Side-chain requirements of a minibinder for a bacterial four-helix bundle protein

The target is a bacterial four-helix bundle protein, and the binder is a helical miniprotein of 65 residues.

Target sequence: MGNFKDLKAWQHARKLAILSKGAIACLPESERYALADQWRRAAYSVALNIAEGASRRGIKDFRKYLDIARSSLHEVEAILDLVAALDYFRPEDLAQIHAVRQECARTVYGLLRRLPDGPRQPGR

Starting binder sequence: MSPEVRARLHELAGQIIEIAKNLGSEANRAELARVGDQFMKLYFEDAEDDKDPVLHDVFIFLLAQ

Structure prediction before any mutation:
Amino acid sequence: MGNFKDLKAWQHARKLAILSKGAIACLPESERYALADQWRRAAYSVALNIAEGASRRGIKDFRKYLDIARSSLHEVEAILDLVAALDYFRPEDLAQIHAVRQECARTVYGLLRRLPDGPRQPGR
Amino acid sequence: MSPEVRARLHELAGQIIEIAKNLGSEANRAELARVGDQFMKLYFEDAEDDKDPVLHDVFIFLLAQ
């Protein structure tokens, strides 16, 4: 019945990974094992951790992996700022990636907000 | 998780599965919201480490709504 592919957060993360792959291919060869590698790792980590959390059974594991995905989304944001600051991309080249990253971040936050922080104390 | 709470969660899960067969119906979407809220409240209270695959699948389904 439920599948991680039905989560909006995962759908945005998948698109972020695809767009990131295309943009990474435009980086200079000097970045191949530097910024390109870091960007690829961060972008793929978002999707894979959402899927991992949703595939594991238990709310605690789901929260753990969503937190990792959120951290990777912050890393992608920083990388997008860096590649613009280094003049590797025009602003319009990054607009769609920024928008998809924002939607992914919003939906990951939406999921996290719905989950409890931990076990509830029994009523007194 | 007590046997009583587990039985109630499975009862709610069965209702959700049945309702989900026709979500084109406005009445069924409203009922899903109501029954789904009951499931989630109880699941969050008692099922932190539960590994039941049926309850997990319903949980993910409700989160995707």

The site joins the target's N-terminus, the helix-loop-helix stretch from Gly53 to Arg63, and the C-terminal region from Leu111 onward. The starting binder meets it mainly through helix 3, helix 2 and the loop between them. Every structure and outcome described here is computed rather than measured. Edits name binder positions, and each step is compared with the current lead, initially the starting design.

1. L63Q replaces a helix 3 leucine that rests against the target's Phe62, Leu111 and Arg114 and forms a backbone hydrogen bond with Arg114. Predicted binding is essentially unchanged, and the edit is not kept. Gln63 only grazes these residues and the target's Leu7. A neutral side chain of similar reach can apparently stand in for leucine, even with looser packing.

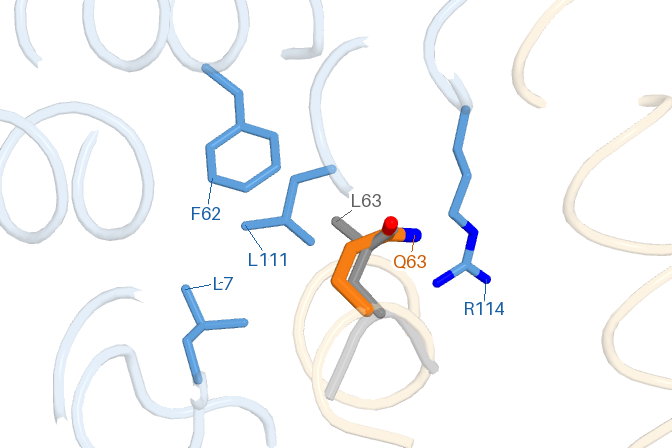
L63Q beside target Leu7, Phe62, Leu111 and Arg114, with the old side chain gray, the new one orange and target residues blue. Here and below, any dashes link polar atoms that lie close in one sampled model; the discussion ignores those that don't recur across predictions.

2. D57E+L63A alters the same leucine along with Asp57, whose backbone pairs with that of the target's Gly2. The variant underperforms in silico and is set aside. Glu57 keeps the pairing and adds packing and a hydrogen bond at the target's Met1, while Ala63 retains only the backbone bond to Arg114. Lost nonpolar contact at position 63 is a plausible cause, though the edits are not separated.

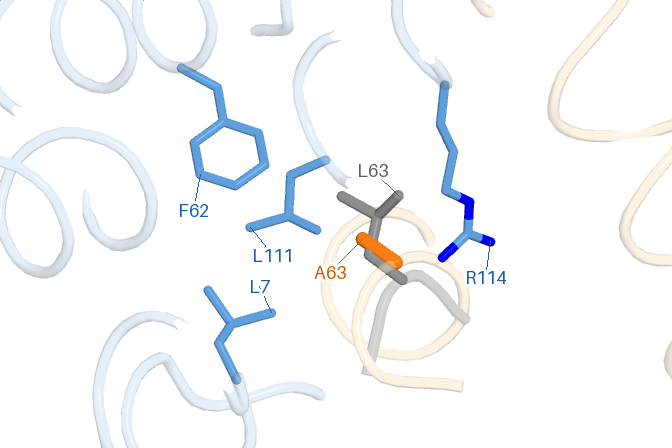
L63A with target Leu7, Phe62, Leu111 and Arg114.

3. In I60V+A64Y, the outgoing Ile60 sits among the target's Gly2, Asn3, Ala54 and Phe62, and Ala64 lies against its Asp6. This design is expected to be a much weaker binder and is discarded. No reliable bound arrangement emerges. Valine may underfill the space that isoleucine occupies, tyrosine may crowd a position suited to alanine, or both.

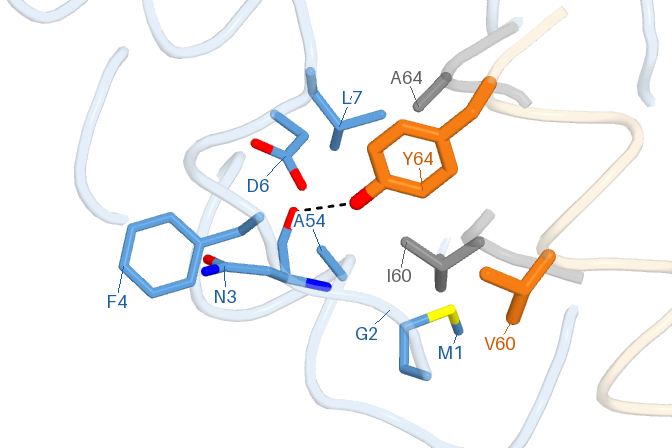
I60V+A64Y near target Met1 to Phe4, Asp6, Leu7 and Ala54.

4. I16L+L62M changes peripheral residues, since Ile16 only skims the target's Met1 and Leu62 its Arg114. The variant performs on a par with the current lead in silico and is not adopted. The new side chains are just as marginal, which probably explains why these conservative exchanges matter little.

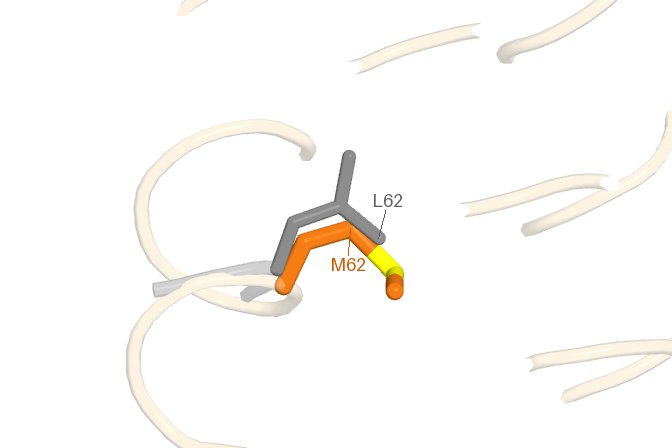
L62M, with no target residue close enough to be drawn.

5. L63N again replaces the leucine that contacts the target's Phe62, Leu111 and Arg114. The result is a far poorer predicted binder, and leucine stays. The complex cannot be modelled with confidence. Because glutamine is tolerated, polarity alone is not the explanation. Asparagine is shorter and less favorable in a helix, so it may bring its amide against a nonpolar surface while also unsettling helix 3.

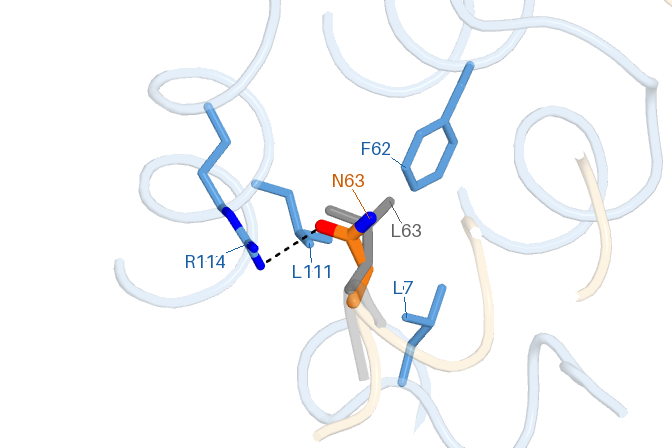
L63N with target Leu7, Phe62, Leu111 and Arg114.

6. D50V+A64M replaces Asp50, a loop residue that brushes the target's Arg57 and Gly58, and Ala64, which lies against its Asp6. The pair is predicted to bind much more weakly and is dropped, with no dependable placement on the target. A large residue at position 64 is common to this step and step 3, which suggests limited room, but the loop edit could also be responsible.

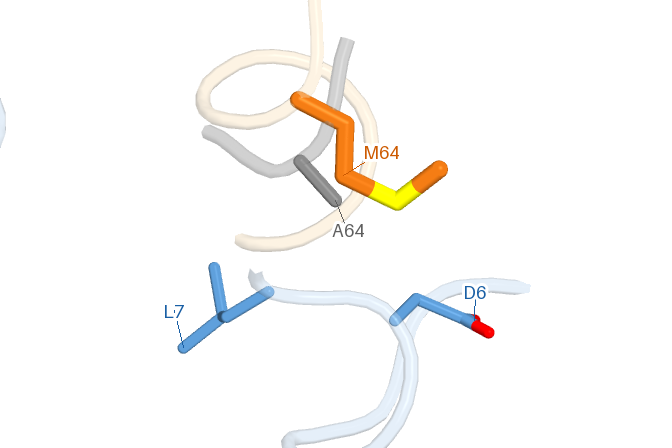
A64M next to target Asp6 and Leu7.

7. K51E+L63E makes Leu63, on its patch by the target's Phe62, acidic, and reverses the charge of Lys51. That lysine forms a salt bridge with the target's Asp61, leans on Arg57 and hydrogen-bonds to the Arg57 backbone. The variant underperforms severely in silico and is not retained. No trustworthy complex is obtained. Glu51 would be expected to repel Asp61, and Glu63 would put a charge on a largely nonpolar surface, so either could account for the loss.

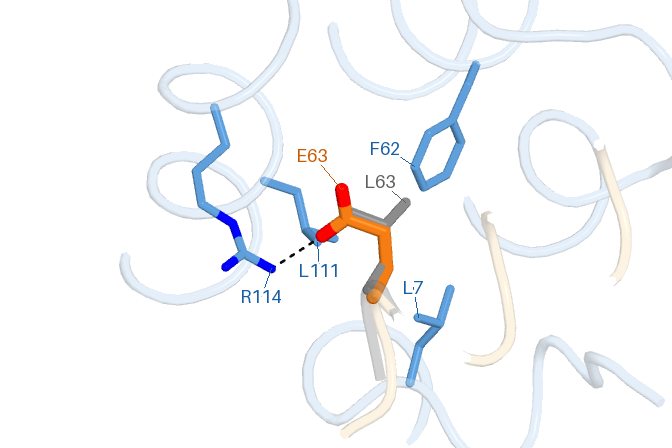
L63E with target Leu7, Phe62, Leu111 and Arg114.

8. Y43I exchanges a helix 2 tyrosine that lies against the target's Ile59. Predicted binding stays level, and the current lead stands. Ile43 preserves the contact, so an aromatic ring appears unnecessary here. Elsewhere, binder His56 gains packing with the target's Arg56, while Glu48 loses its backbone bond to Ile59 and Lys51 loses its hold on Arg57.

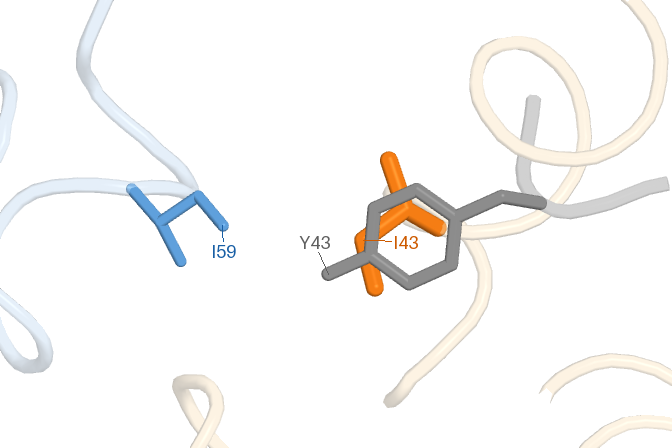
Y43I beside target Ile59.

9. D52Y+P53E edits the junction of the loop and helix 3, where Asp52 lightly contacts the target's Arg57 and Pro53 rests on it. The variant is a poorer predicted binder and is left behind. It docks differently: Tyr52 finds no stable partner, while Glu53 meets the target's Lys8, hydrogen-bonds to His12 and lies near the like-charged Glu103. Proline and a preceding aspartate are well suited to starting a helix, so their removal may disturb the geometry needed for the original placement.

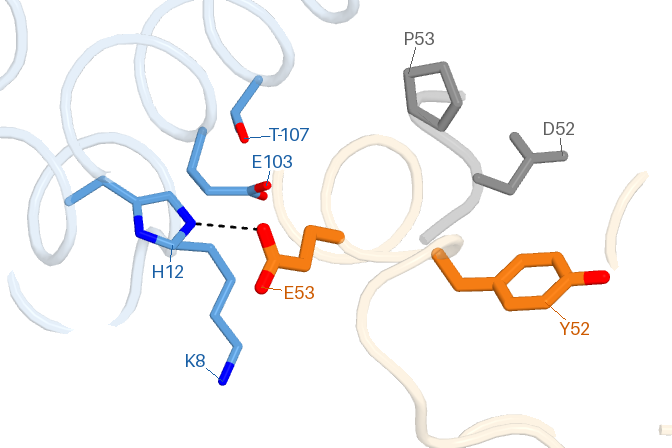
D52Y+P53E with target Lys8, His12, Glu103 and Thr107, the earlier binder superposed on the variant's pose.

10. E48W replaces a loop glutamate whose only contact is a backbone hydrogen bond with the target's Ile59. The design outperforms the current lead in silico and takes its place. Trp48 forms backbone bonds with the target's Ile59 and Lys60, and lies against both residues and the tail from Pro116 to Pro119. Binder Ala47 also gains a backbone bond to Ile59, although Leu63 loses its packing against Arg114. The broad indole ring probably helps by bridging two target segments, covering surface that glutamate leaves unused.

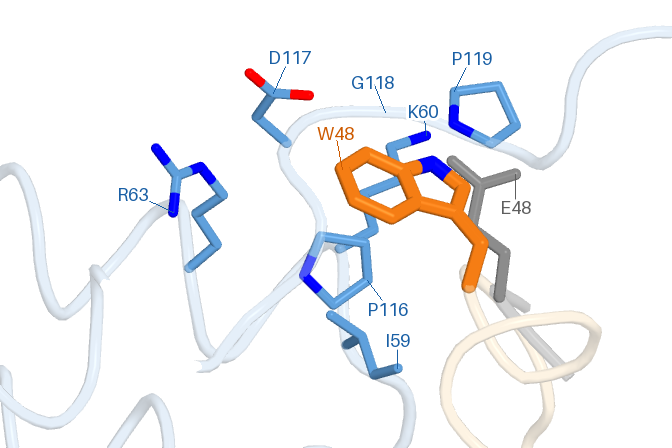
E48W among target Ile59, Lys60, Arg63 and Pro116 to Pro119.

11. F44N+H56W changes both main helices. Phe44 contacts the target's Ile59, Arg114, Leu115 and Pro116, while His56 hydrogen-bonds to the backbone of its Ala54 and Arg56 and leans on Arg57. The variant is predicted to bind more tightly and becomes the current lead. Asn44 hydrogen-bonds to the Arg114 backbone and stays against Pro116. Trp56 keeps the bond to Ala54 and spreads across Arg57, Gly58, Ile59 and Phe62. Binder Leu63 regains its Arg114 contacts, whereas Ala47, Trp48 and Asp50 give up backbone bonds to the target's Gly58 or Ile59. Tryptophan plausibly adds buried surface while retaining a hydrogen-bond donor, but neither edit can be credited alone.

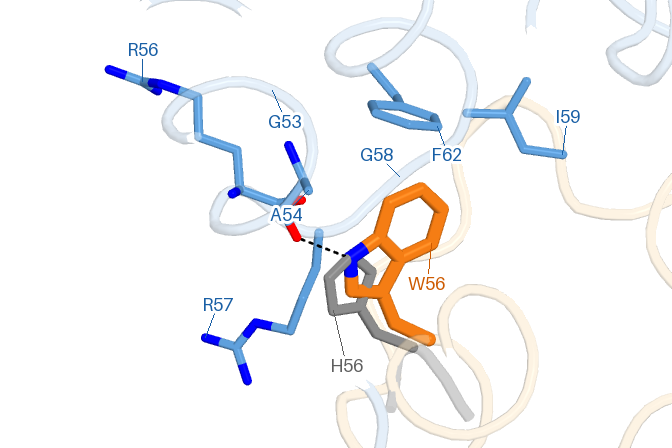
H56W with target Gly53, Ala54, Arg56 to Ile59 and Phe62.

12. M40Q+P53Y replaces Met40, at the fringe of the target's Arg114, and Pro53, which rests on its Arg57. A much weaker binder is expected, so neither edit is carried forward. The binder shifts to another position, with Gln40 against the target's Met1 and Tyr53 against Lys8. Both variants that remove Pro53 relocate, which suggests a structural role for the proline, although each carries a second edit.

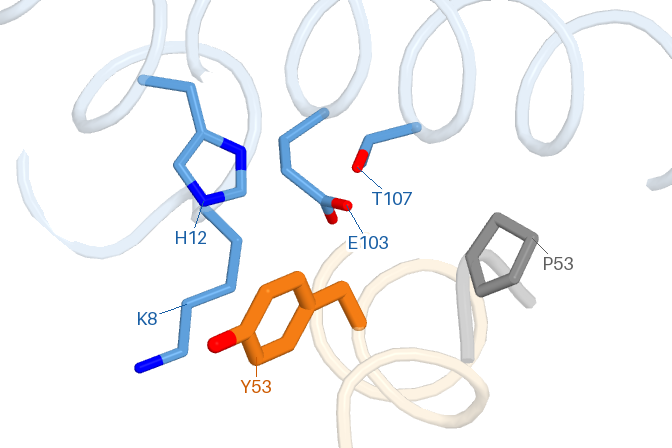
P53Y with target Lys8, His12, Glu103 and Thr107, the earlier binder superposed on the variant's pose.

13. F59N+I60E acts on the middle of helix 3, where Phe59 contacts the target's Ile59 and Leu115, and Ile60 contacts its Gly2, Asn3, Ala54 and Phe62. The variant underperforms by a wide margin in silico and is discarded. No credible binding mode is found. The likely reason is that polar and charged groups now occupy the nonpolar center of the interface, where shedding water is costly.

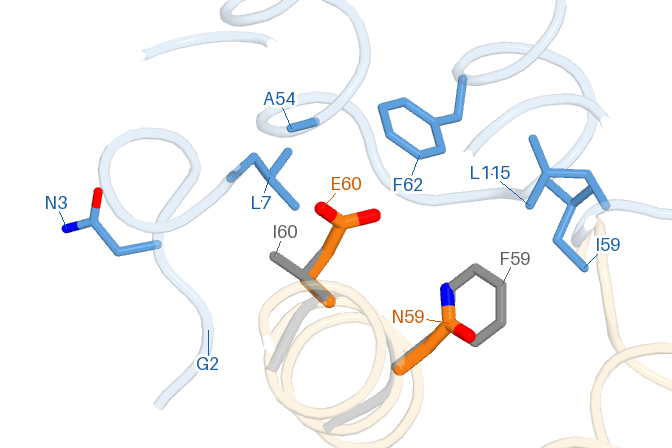
F59N+I60E superposed on the earlier design's pose, with target Gly2, Asn3, Leu7, Ala54, Ile59, Phe62 and Leu115.

14. D49E lengthens a loop aspartate that makes glancing contact with the target's Lys60. No appreciable change in binding is predicted, and aspartate remains. Glu49 carries the same charge and approaches Lys60 just as loosely, so the extra methylene seems to add nothing.

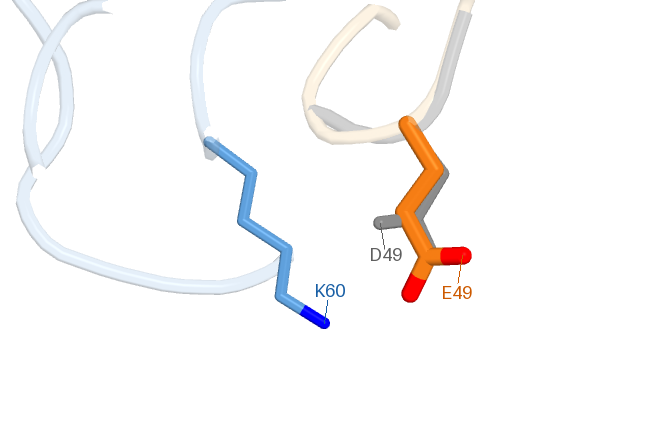
D49E near target Lys60.

15. W48R replaces the tryptophan that now lies against the target's Ile59, Lys60, Arg63 and Pro116 to Pro119, with a backbone bond to Lys60. The design is predicted to bind more weakly, and tryptophan is retained. Arg48 reaches only Pro116, and the salt bridge between binder Asp46 and the target's Arg120 disappears. Like the original glutamate, arginine lacks a broad ring to fill this space, and its charge may also suit the basic surroundings poorly.

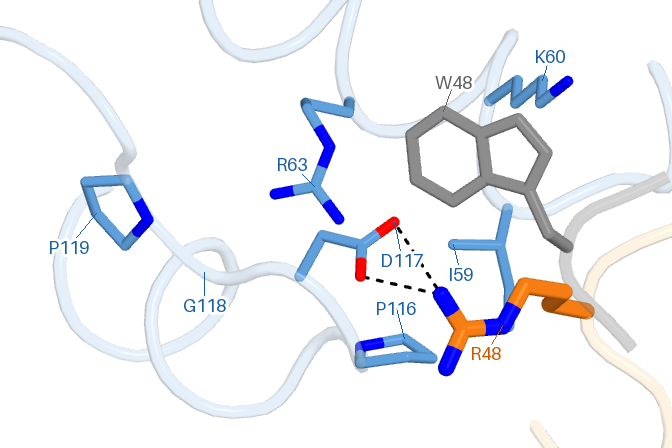
W48R among target Ile59, Lys60, Arg63 and Pro116 to Pro119.

16. D57S shortens the aspartate whose backbone pairs with the target's Gly2. In silico the variant matches the current lead without displacing it. Ser57 keeps the pairing and adds hydrogen bonds to the backbone of Met1 and Gly2, and binder Trp48 recovers its bond to the target's Ile59. Aspartate, glutamate and serine all preserve the Gly2 pairing, so the main chain probably matters most here.

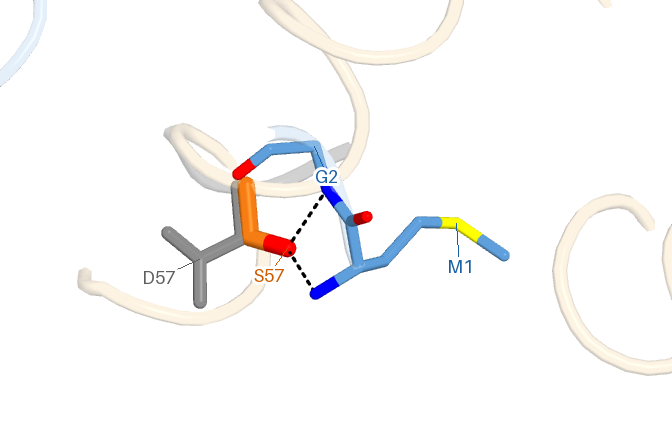
D57S beside target Met1 and Gly2.

17. Y43F+F59Y removes a hydroxyl from Tyr43, which contacts the target's Ile59, and adds one to Phe59, which contacts Ile59 and Leu115. This is a better predicted binder, and it becomes the current lead. Both rings keep their partners, and binder Trp48 regains its backbone bond to Ile59. That bond also returns in step 16 without benefit, so the contacts do not explain the gain, and neither edit is tested alone.

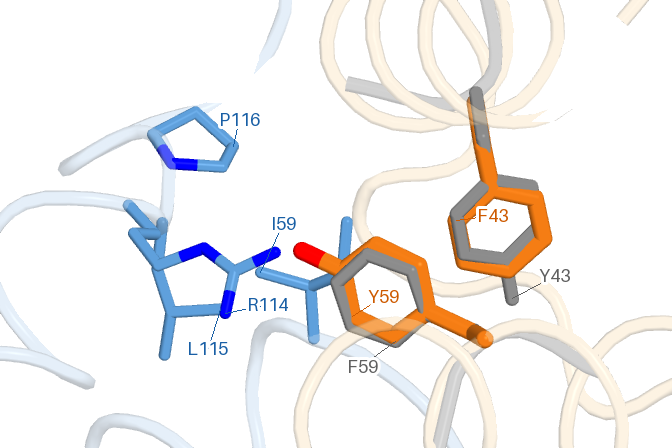
Y43F+F59Y with target Ile59, Arg114, Leu115 and Pro116.

18. N44I replaces the asparagine that hydrogen-bonds to the backbone of the target's Arg114 and touches Pro116. The variant is expected to be a weaker binder and is not kept. Ile44 contacts Ile59 and Pro116 but cannot supply that hydrogen bond. Binder Ala47, Asp50 and Lys51 gain contacts along the target's Arg57 to Ile59, while Phe43 loses Ile59, Trp48 loses Arg63 and Tyr59 loses Leu115. Asparagine seems to be preferred because it anchors the target backbone without displacing the neighboring rings.

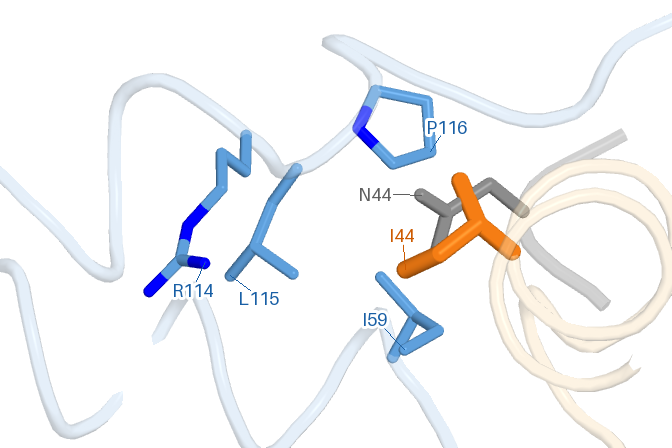
N44I with target Ile59, Arg114, Leu115 and Pro116.

The best design overall is that of step 17, which carries Y43F+F44N+E48W+H56W+F59Y. It has a confidently modelled interface and is predicted to bind far more tightly than the starting design.

Final binder sequence: MSPEVRARLHELAGQIIEIAKNLGSEANRAELARVGDQFMKLFNEDAWDDKDPVLWDVYIFLLAQ

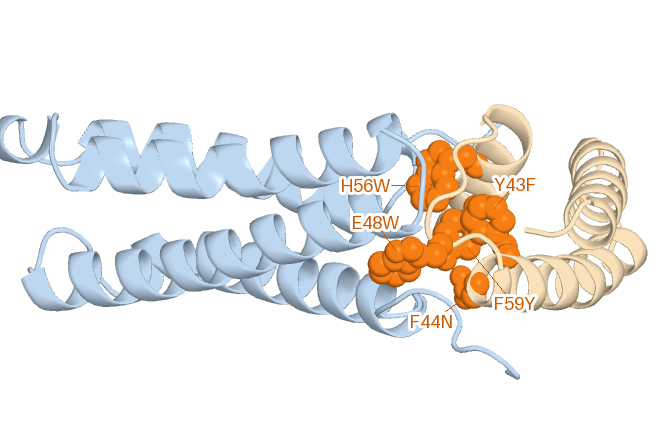
The whole final complex, with the target pale blue, the binder pale orange and side chains that differ from the start as orange spheres.

For this target, the predictions favor aromatic side chains gathered around its Ile59. The clearest preference is tryptophan at binder position 48, where it spans the target's Ile59, Lys60 and C-terminal tail better than glutamate or arginine. Trp56 is favored together with Asn44, and Phe43 together with Tyr59. Position 44 prefers asparagine to isoleucine, probably for its hydrogen bond to the target's Arg114 backbone. Binder Ile60 and Leu63 supply nonpolar packing around the target's Phe62, with glutamine tolerated at 63, while binder Lys51 and Asp46 pair with the target's Asp61 and Arg120. Positions 16, 49, 57 and 62 accept modest exchanges without predicted gain.

The predictions disfavor asparagine at binder position 63. On the less certain evidence of paired edits, they also argue against alanine or glutamate at 63, a smaller or charged residue at 60, asparagine at 59, bulk at 64, charge reversal at 51 and removal of Pro53.